# Antibody variants against a cupin type-2 domain-containing protein

A valine on a β-strand, with acidic residues close by on either side in the sequence, marked the site considered here. The target was a cupin type-2 domain-containing protein from Actinomycetes, and the binder was an antibody Fv.

Target sequence: MEDQVWQPLVTVEGLPLTGGEGRFRLLETAESGLAYLIHYPAGVASPTHAHDHDSIVYVLSGRIRGTVDGVEAELEPGASILHPRGVDHHVEALTDSMWVEFKSPLPRRPPIA

Starting Fv sequences: VH: QVQLVQSGAEVKKPGSSVKVSCKASGGIFNHLSVSWVRQAPGQGLEYLGWILPNTGKTKYNEKFKGRVTITADKSTSTAYMELSSLRSEDTAVYYCARGGSGGGGKSGPLAYWGQGTMVTVSS VL: DVVMTQSPLSLPVTLGQPASISCRSSQSLVQNNGKNYLYWFQQRPGQSPRRLIYKASNRDSGVPDRFSGSGSGTDFTLKISRVEAEDVGVYYCMQGIQSLRTFGQGTKLEIK

Predicted starting complex, target first:
């Protein structure tokens, strides 16, 4: 775990993040999907986007604000939310935040966040 | 196939309350918003508010000033809209509508609609 | 609040002819992803509304290709290339840029 190297996260679905950069690490890959560890410094946000896979977010630390289909919610550590395939969503770190993101089915391209 | 089935028509007296149910089947329920929309006879569509069943978060049209309450029961995949202090101008068909995901070819808000519930407010 | 204004409010059309409905918003419906959060609905007589178009120009599954949406920013159009008898009803635009949605007044399409 501590030997894993963080990679920069600068775009989601070809659109740039705002407020800075994030970081990610690939945690595990399975035949049916994969999991990333995602880190956003405070104030970093993705644009609103959608993709053809489901994403499940589980917050480890910090506080994020997300929208799903234009409906806003704030998530604290231990909270989870589904970003269903084809549904617009975004994430903004209100504080320095870290979460696991599970994606299924296995993405055809590295879709990152 | 996503379906939304609403409770039956109601006749109410002014000053009372009504609670309309909307049962969803097919697709996901908890992670897509459920909206309520009404239509007075011969009039257009008026948006009342929404709930996100997963979190219980709601938001309401200010026109109703705390008279509307939207809830959801995840175990039964059912949303509810309660309108209190009924007036004659609340006579309308009340619709629930739900967002969709890409799995069914319809994504985004208000992709699926219930059949409507007529609420008549008269003395 | 985003105000949605439709024109015309009444649209008599001859069968087989095109129809065009305008929708104007009081604020831009463009999100930071470049997409327009404008939706079109059809309500046939005695029926629930049915969504036709999402994000300005995308047809929902099962919507005939004679329906098309266009426009951006504050000005949007729904077109029916050849009106059929089953197209009679009221058409609504809706903004989705805010979570509290708002509808236009409706355009009643009738066969003359």
């Amino acid at each position: 775990m501590e030997d894993q190297v963080w990679q920069p996260l600068v775009t989601v679905e070809g659109l740039p993040l705002t407020g800075g950069e994030g970081r990610f690490r690939l945690l595990e890959t399975a035949e049916s999907g994969l999991a990333y560890l995602i880190h956003y410094p405070a104030g970093v946000a993705s644009p609103t986007h959608a993709h053809d896979h489901d994403s499940i977010v589980y917050v480890l630390s910090g506080r994020i604000r997300g929208t799903v289909d234009g409906v806003e919610a704030e998530l604290e550590p231990g909270a989870s939310i589904l970003h269903p395939r084809g549904v617009d969503h975004h994430v903004e770190a209100l504080t320095d935040s870290m979460w696991v993101e599970f994606k299924s089915p296995l993405p055809r391209r590295p879709p990152i966040a | 196939q996503v379906q939304l089935v609403q409770s039956g028509a109601e006749v109410k007296k002014p000053g009372s309350s009504v609670k309309v149910s909307c049962k969803a089947s097919g697709g996901i329920f908890n992670h897509l918003s459920v909206s309520w929309v009404r239509q007075a006879p011969g009039q257009g569509l008026e948006y009342l508010g929404w709930i996100l069943p997963n979190t219980g978060k709601t938001k309401y049209n200010e026109k109703f000033k705390g008279r509307v309450t939207i809830t959801a029961d995840k175990s039964t995949s059912t949303a509810y809209m309660e309108l209190s202090s009924l007036r004659s101008e609340d006579t309308a068909v009340y619709y629930c509508a739900r967002g969709g995901s890409g799995g069914g070819g319809k994504s985004g808000p208000l992709a699926y609609w219930g059949q409507g519930t007529m609420v008549t407010v008269s003395s | 609040d985003v105000v949605m204004t439709q024109s015309p409010l009444s649209l008599p059309v001859t069968l087989g002819q095109p129809a065009s409905i305008s929708c104007r918003s009081s604020q831009s419906l463009v999100q930071n992803n470049g997409k327009n959060y404008l939706y079109w609905f059809q309500q046939r007589p005695g029926q629930s509304p049915r969504r036709l178009i999402y994000k300005a120009s995308n047809r929902d599954s099962g919507v005939p290709d004679r329906f098309s949406g266009s426009g951006s920013g504050t000005d949007f159009t729904l077109k029916i290339s050849r009106v059929e008898a089953e197209d009679v009803g009221v058409y609504y635009c809706m903004q989705g840029i805010q979570s509290l949605r708002t509808f236009g007044q409706g355009t009643k399409l009738e066969i003359k």

Antibody residues carry the prefix HC (heavy chain) or LC (light chain), and unprefixed residues belong to the target. Numbering is sequential along each chain. All structures and effects on binding were computed, and none was measured.

In the starting model, that valine, V71, lay against HC S33, HC W50, HC L52 and LC S99. The first heavy-chain loop covered L82, P84 and V87, while the light chain made polar contacts with T48, D69 and D88. Each design was built on and compared with the baseline, the best variant up to that point.

1. With HC L52F/K57R, predicted affinity increased. HC L52, in CDR-H2, had packed only against V71, whereas the larger phenylalanine also reached V68 and I81. HC K57 had only grazed E72, but the arginine formed a salt bridge with it. Fuller coverage of the hydrophobic strands and the new charge pair were both plausible contributors, and the design did not separate them. Both mutations entered the baseline.

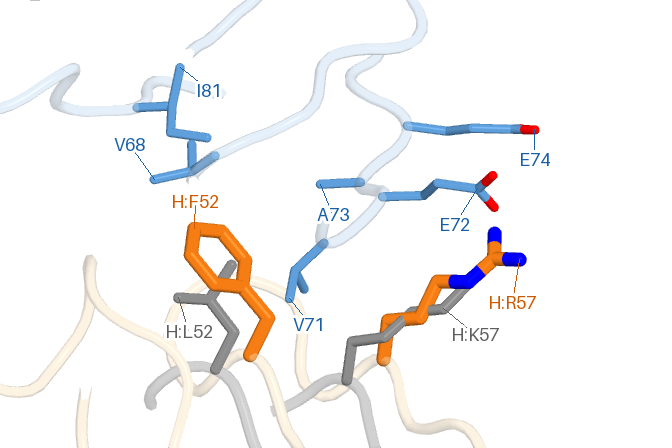
HC L52F/K57R beside target V68, V71, E72 and I81, with old side chains in gray, new ones in orange and target residues in blue. Here and below, any dashes link polar atoms that lie close in one sampled model; the text follows the consensus of the predictions, so the two can differ.

2. HC H31I left predicted affinity about the same. The histidine in CDR-H1 had rested on I81 and L82, and the isoleucine rested on L82 and P84. One packing contact appeared to have been traded for another of similar worth. The baseline kept histidine.

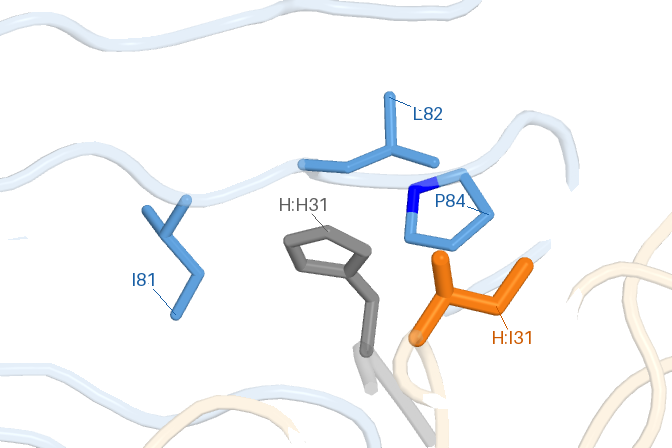
HC H31I beside target I81, L82 and P84.

3. HC F52E was predicted to destabilize the complex. The ring's packing against V68, V71 and I81 disappeared, and glutamate found no lasting partner. The salt bridge from HC R57 to E72 was also lost. A carboxylate is costly to remove from water, which probably made it a poor match for this nonpolar patch. Phenylalanine was retained.

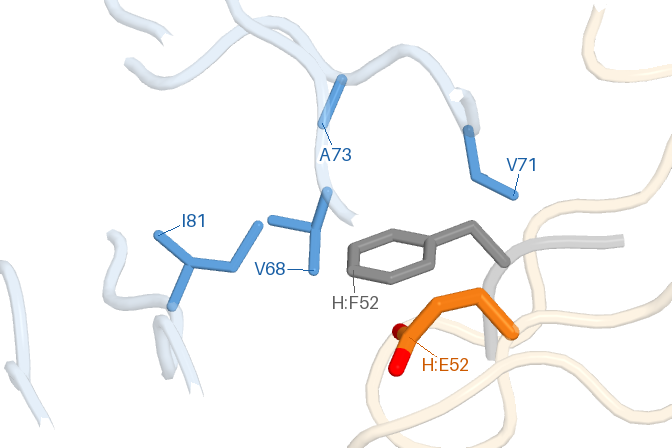
HC F52E with target V68, V71, A73 and I81.

4. For HC W50S/G100R, predicted affinity was much lower. HC W50 in CDR-H2 had packed against V71, while HC G100 in CDR-H3 had only brushed V87. The variant could not be placed reliably on the target, so its contacts were unknown. Loss of the broad indole surface or crowding by arginine where there had been no side chain could each have been responsible. Neither mutation was kept.

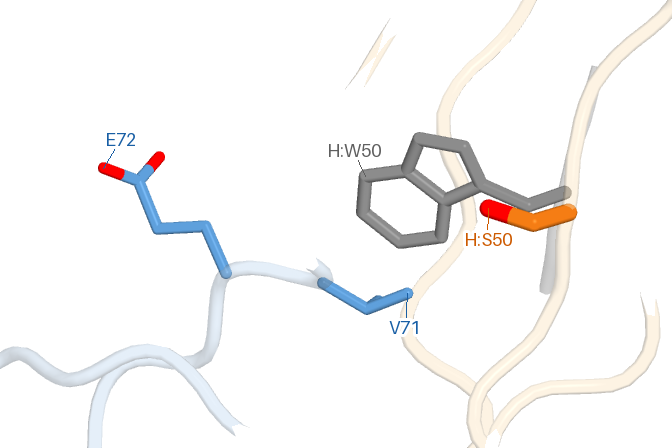
HC W50S with target V71 and E72.

5. The pair HC G108D/LC Y37K was predicted to destabilize the complex severely. HC G108 in CDR-H3 had been in marginal contact with D69, and LC Y37 in CDR-L1 had both packed against and hydrogen-bonded to D88. No dependable arrangement emerged for the variant. Aspartate may have been repelled by D69, and lysine, although opposite in charge to D88, may have been unable to replace the tyrosine's fit. The baseline was unchanged.

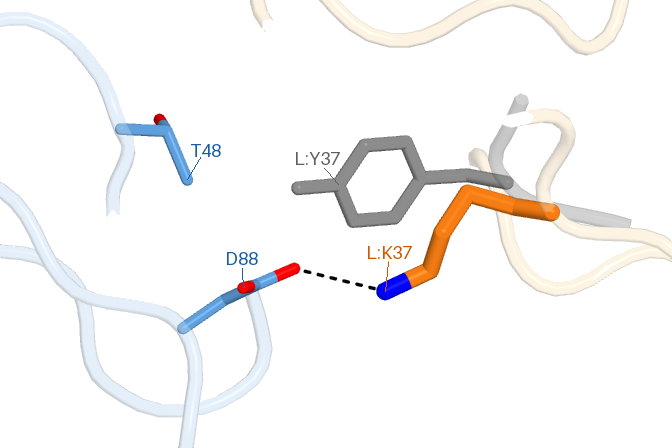
LC Y37K with target T48 and D88.

6. After HC T55N, the modelled interface was about as favorable as before. Threonine and asparagine alike only skimmed A73, suggesting that this CDR-H2 position was peripheral. The hydrogen bond from LC R101 to the D69 backbone was lost without an evident net cost. The mutation was not carried forward.

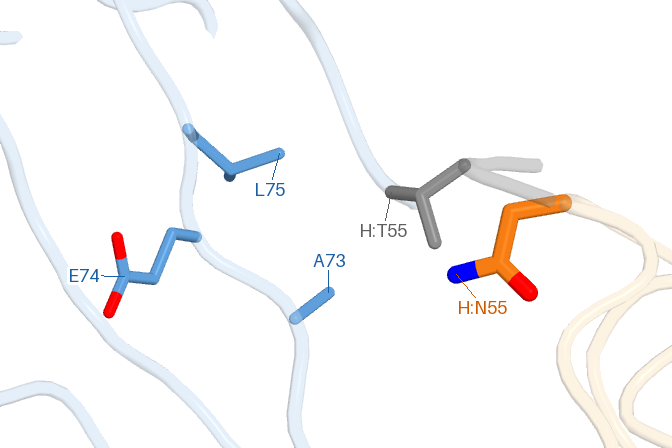
HC T55N near target A73, E74 and L75.

7. HC P109R was predicted to stabilize the complex. Proline at this CDR-H3 position had simply packed against D69. Arginine preserved that packing, added a backbone hydrogen bond to D69, and formed salt bridges with both D69 and D88. Its long side chain and broad, positive guanidinium group seemed well suited to aspartates presented by separate target loops. This design became the baseline.

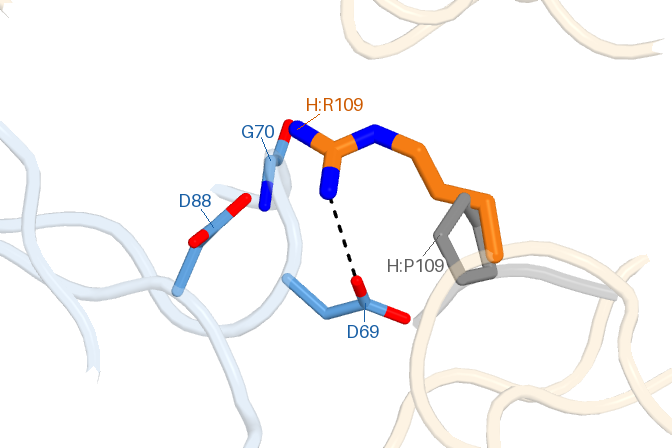
HC P109R with target D69, G70 and D88.

8. With HC H31L/L32M, the modelled interface deteriorated. HC L31 still lay against L82 but lacked the histidine's packing on I81 and the hydrogen bond it made to the L82 backbone in this baseline. HC M32 kept the leucine's contact with V87 and extended to D69. Elsewhere, HC S101 gained contact with P84, but HC I28 lost L82 and P84, and HC N54 lost its hydrogen bond to the S80 backbone. The pair may have altered the seating of CDR-H1, and it was set aside.

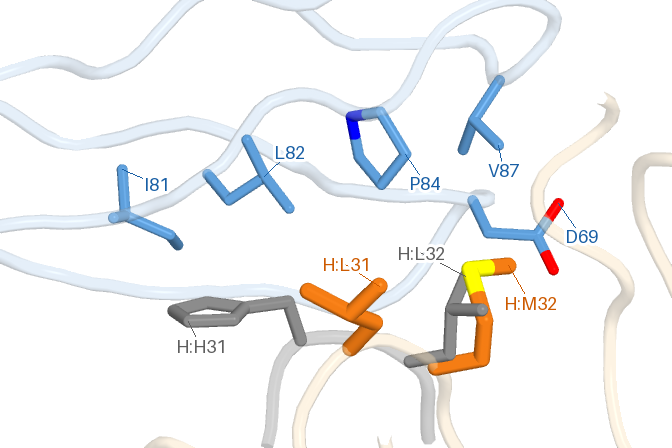
HC H31L/L32M with target D69, I81, L82, P84 and V87.

9. HC N54S/R109A lowered predicted affinity sharply. HC N54 in CDR-H2 had hydrogen-bonded to the S80 backbone, but the shorter serine made no persistent contact. HC A109 scarcely reached D69 and lacked the arginine's hydrogen bond and salt bridges. Packing of HC F52 on A73 and of HC R57 on E72 also disappeared. Design 7 suggested that losing arginine accounted for part of the decline, although the share due to serine was unknown. Both mutations were dropped.

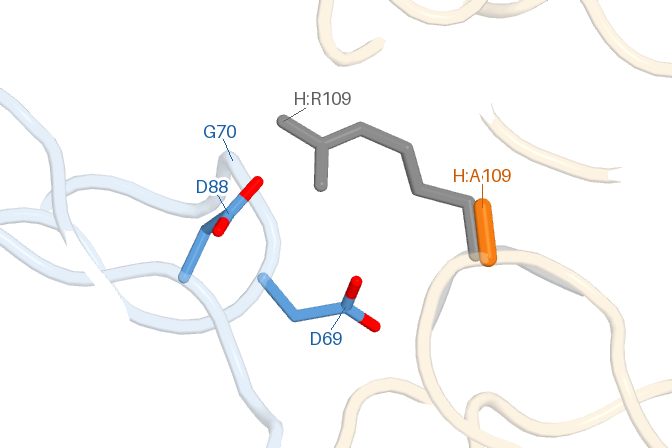
HC R109A with target D69, G70 and D88.

10. When HC S33P was introduced, the modelled interface improved. Serine at this CDR-H1 position had touched V71, and proline packed against both V71 and D69. The ring offered more nonpolar surface and may also have restrained the loop in a suitable shape. E72 changed partners, leaving HC R57 for a salt bridge with HC K59 and a hydrogen bond with LC S99, so some of the benefit could have been indirect. Proline joined the baseline.

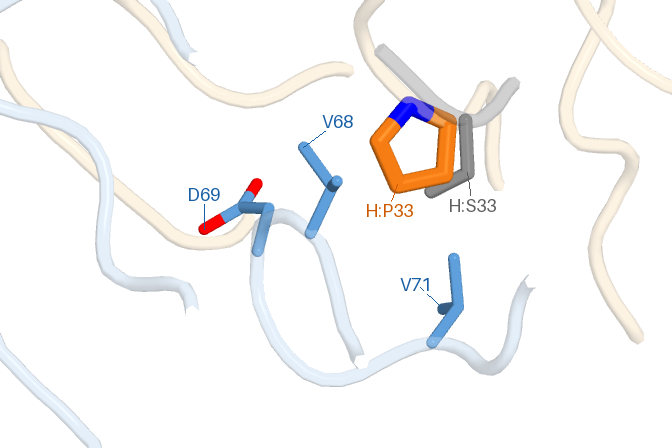
HC S33P with target V68, D69 and V71.

11. For HC I28V/LC N33R, predicted affinity decreased greatly. Valine in CDR-H1 maintained the isoleucine's packing on L82. In CDR-L1, LC N33 had packed against T48 and hydrogen-bonded to its backbone, whereas arginine lay against L15 instead. Neighboring LC N32 lost its contacts with P47 and T48, and the salt bridge from HC K59 to E72 broke, although HC L32 gained contact with P84. Disruption of the light-chain asparagine contacts seemed the likelier cause, but neither mutation was tested alone. The baseline stood.

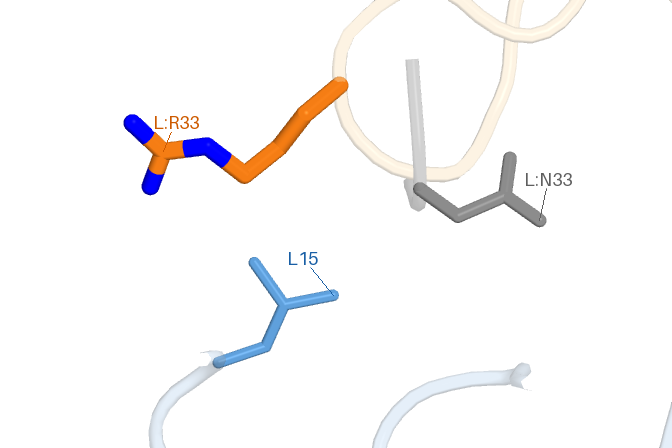
LC N33R near target L15, with the old binder superimposed on the new pose.

12. HC L32E was predicted to destabilize the complex strongly. Leucine had packed against D69 and V87. Glutamate still touched V87 but brought its negative charge close to D69, and E72 lost its bonds to HC K59 and LC S99. Repulsion between the carboxylates was the simplest explanation. Leucine stayed in place.

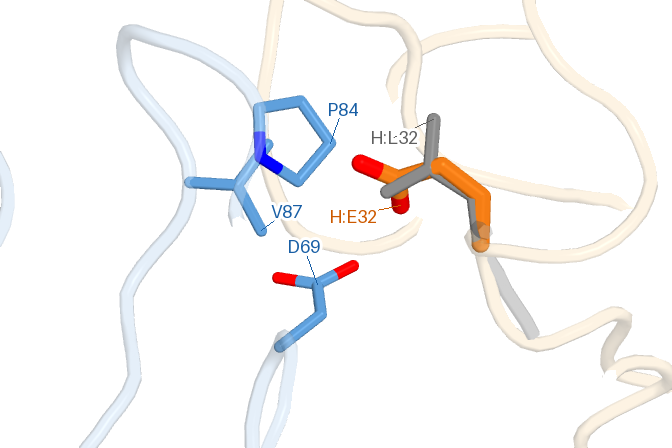
HC L32E with target D69, P84 and V87.

13. With HC P33E, predicted affinity was far lower. Proline had fitted against D69 and V71, but the glutamate variant's placement was too uncertain for contacts to be assigned. A longer, acidic side chain would plausibly suit the space beside an aspartate and a valine less well than either serine or proline. The baseline retained proline.

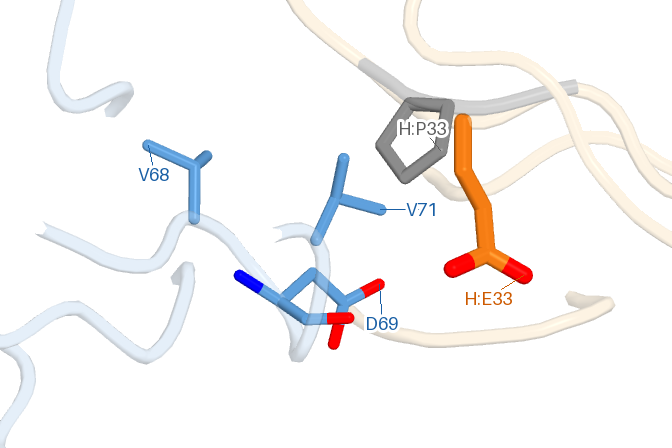
HC P33E with target V68, D69 and V71.

14. Following HC S101F/LC S99H, the modelled interface deteriorated. HC S101 in CDR-H3 had made only glancing contact with P84, R85 and V87, and phenylalanine packed against P84. In CDR-L3, histidine gave up the serine's packing on V71 and hydrogen bond to E72, and merely brushed G70. E72 switched from HC K59 back to HC R57, and LC N33 lost its packing on T48. These losses may have outweighed any benefit from the new aromatic contact. Neither mutation was adopted.

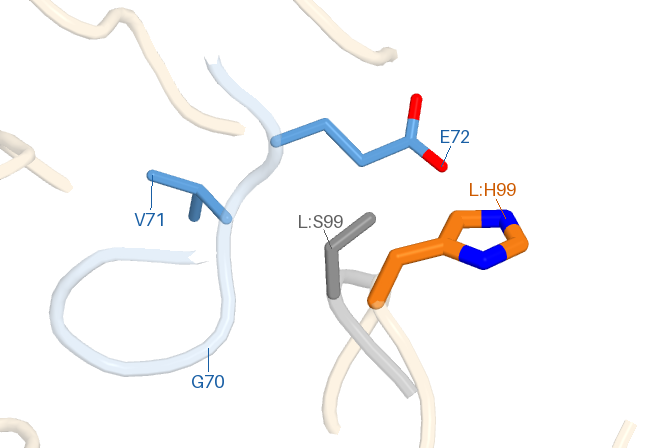
LC S99H with target G70, V71 and E72.

The best variant overall was design 10, which carried HC S33P/L52F/K57R/P109R. Its predicted affinity was much higher than that of the starting Fv, and its interface was modelled with moderate confidence.

Final Fv sequences: VH: QVQLVQSGAEVKKPGSSVKVSCKASGGIFNHLPVSWVRQAPGQGLEYLGWIFPNTGRTKYNEKFKGRVTITADKSTSTAYMELSSLRSEDTAVYYCARGGSGGGGKSGRLAYWGQGTMVTVSS VL: DVVMTQSPLSLPVTLGQPASISCRSSQSLVQNNGKNYLYWFQQRPGQSPRRLIYKASNRDSGVPDRFSGSGSGTDFTLKISRVEAEDVGVYYCMQGIQSLRTFGQGTKLEIK

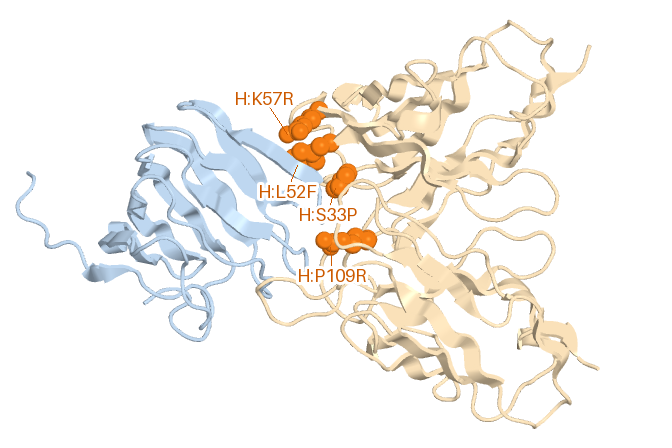
The whole final complex, with the target in pale blue, the binder in pale orange and the side chains of HC S33P/L52F/K57R/P109R as orange spheres.

Taken together, the predictions favored a binder that covered the target's hydrophobic strands and met its acidic loops with positive charge. An aromatic ring at HC 52 spanned V68, V71, A73 and I81, with HC W50 and a compact proline at HC 33 also meeting V71. Arginine at HC 109 paired with D69 and D88, the latter also held by LC Y37 and LC K55. E72 took a basic partner from CDR-H2, ultimately HC K59, and the separate value of HC K57R remained unresolved.

Around this core, the predictions favored keeping a nonpolar leucine at HC 32, asparagines at LC 32 and LC 33 for the T48 backbone, and a small hydrogen-bonding serine at LC 99, although the light-chain evidence came only from paired mutations. HC 31 and HC 55 each tolerated a substitution without gain. The clearest feature to avoid was an acidic side chain at HC 32 or HC 33, near D69, or at HC 52, over the hydrophobic patch. Designs that replaced HC W50 or LC Y37, or put larger residues at LC 33 or LC 99, were also disfavored, each in combination with a second mutation.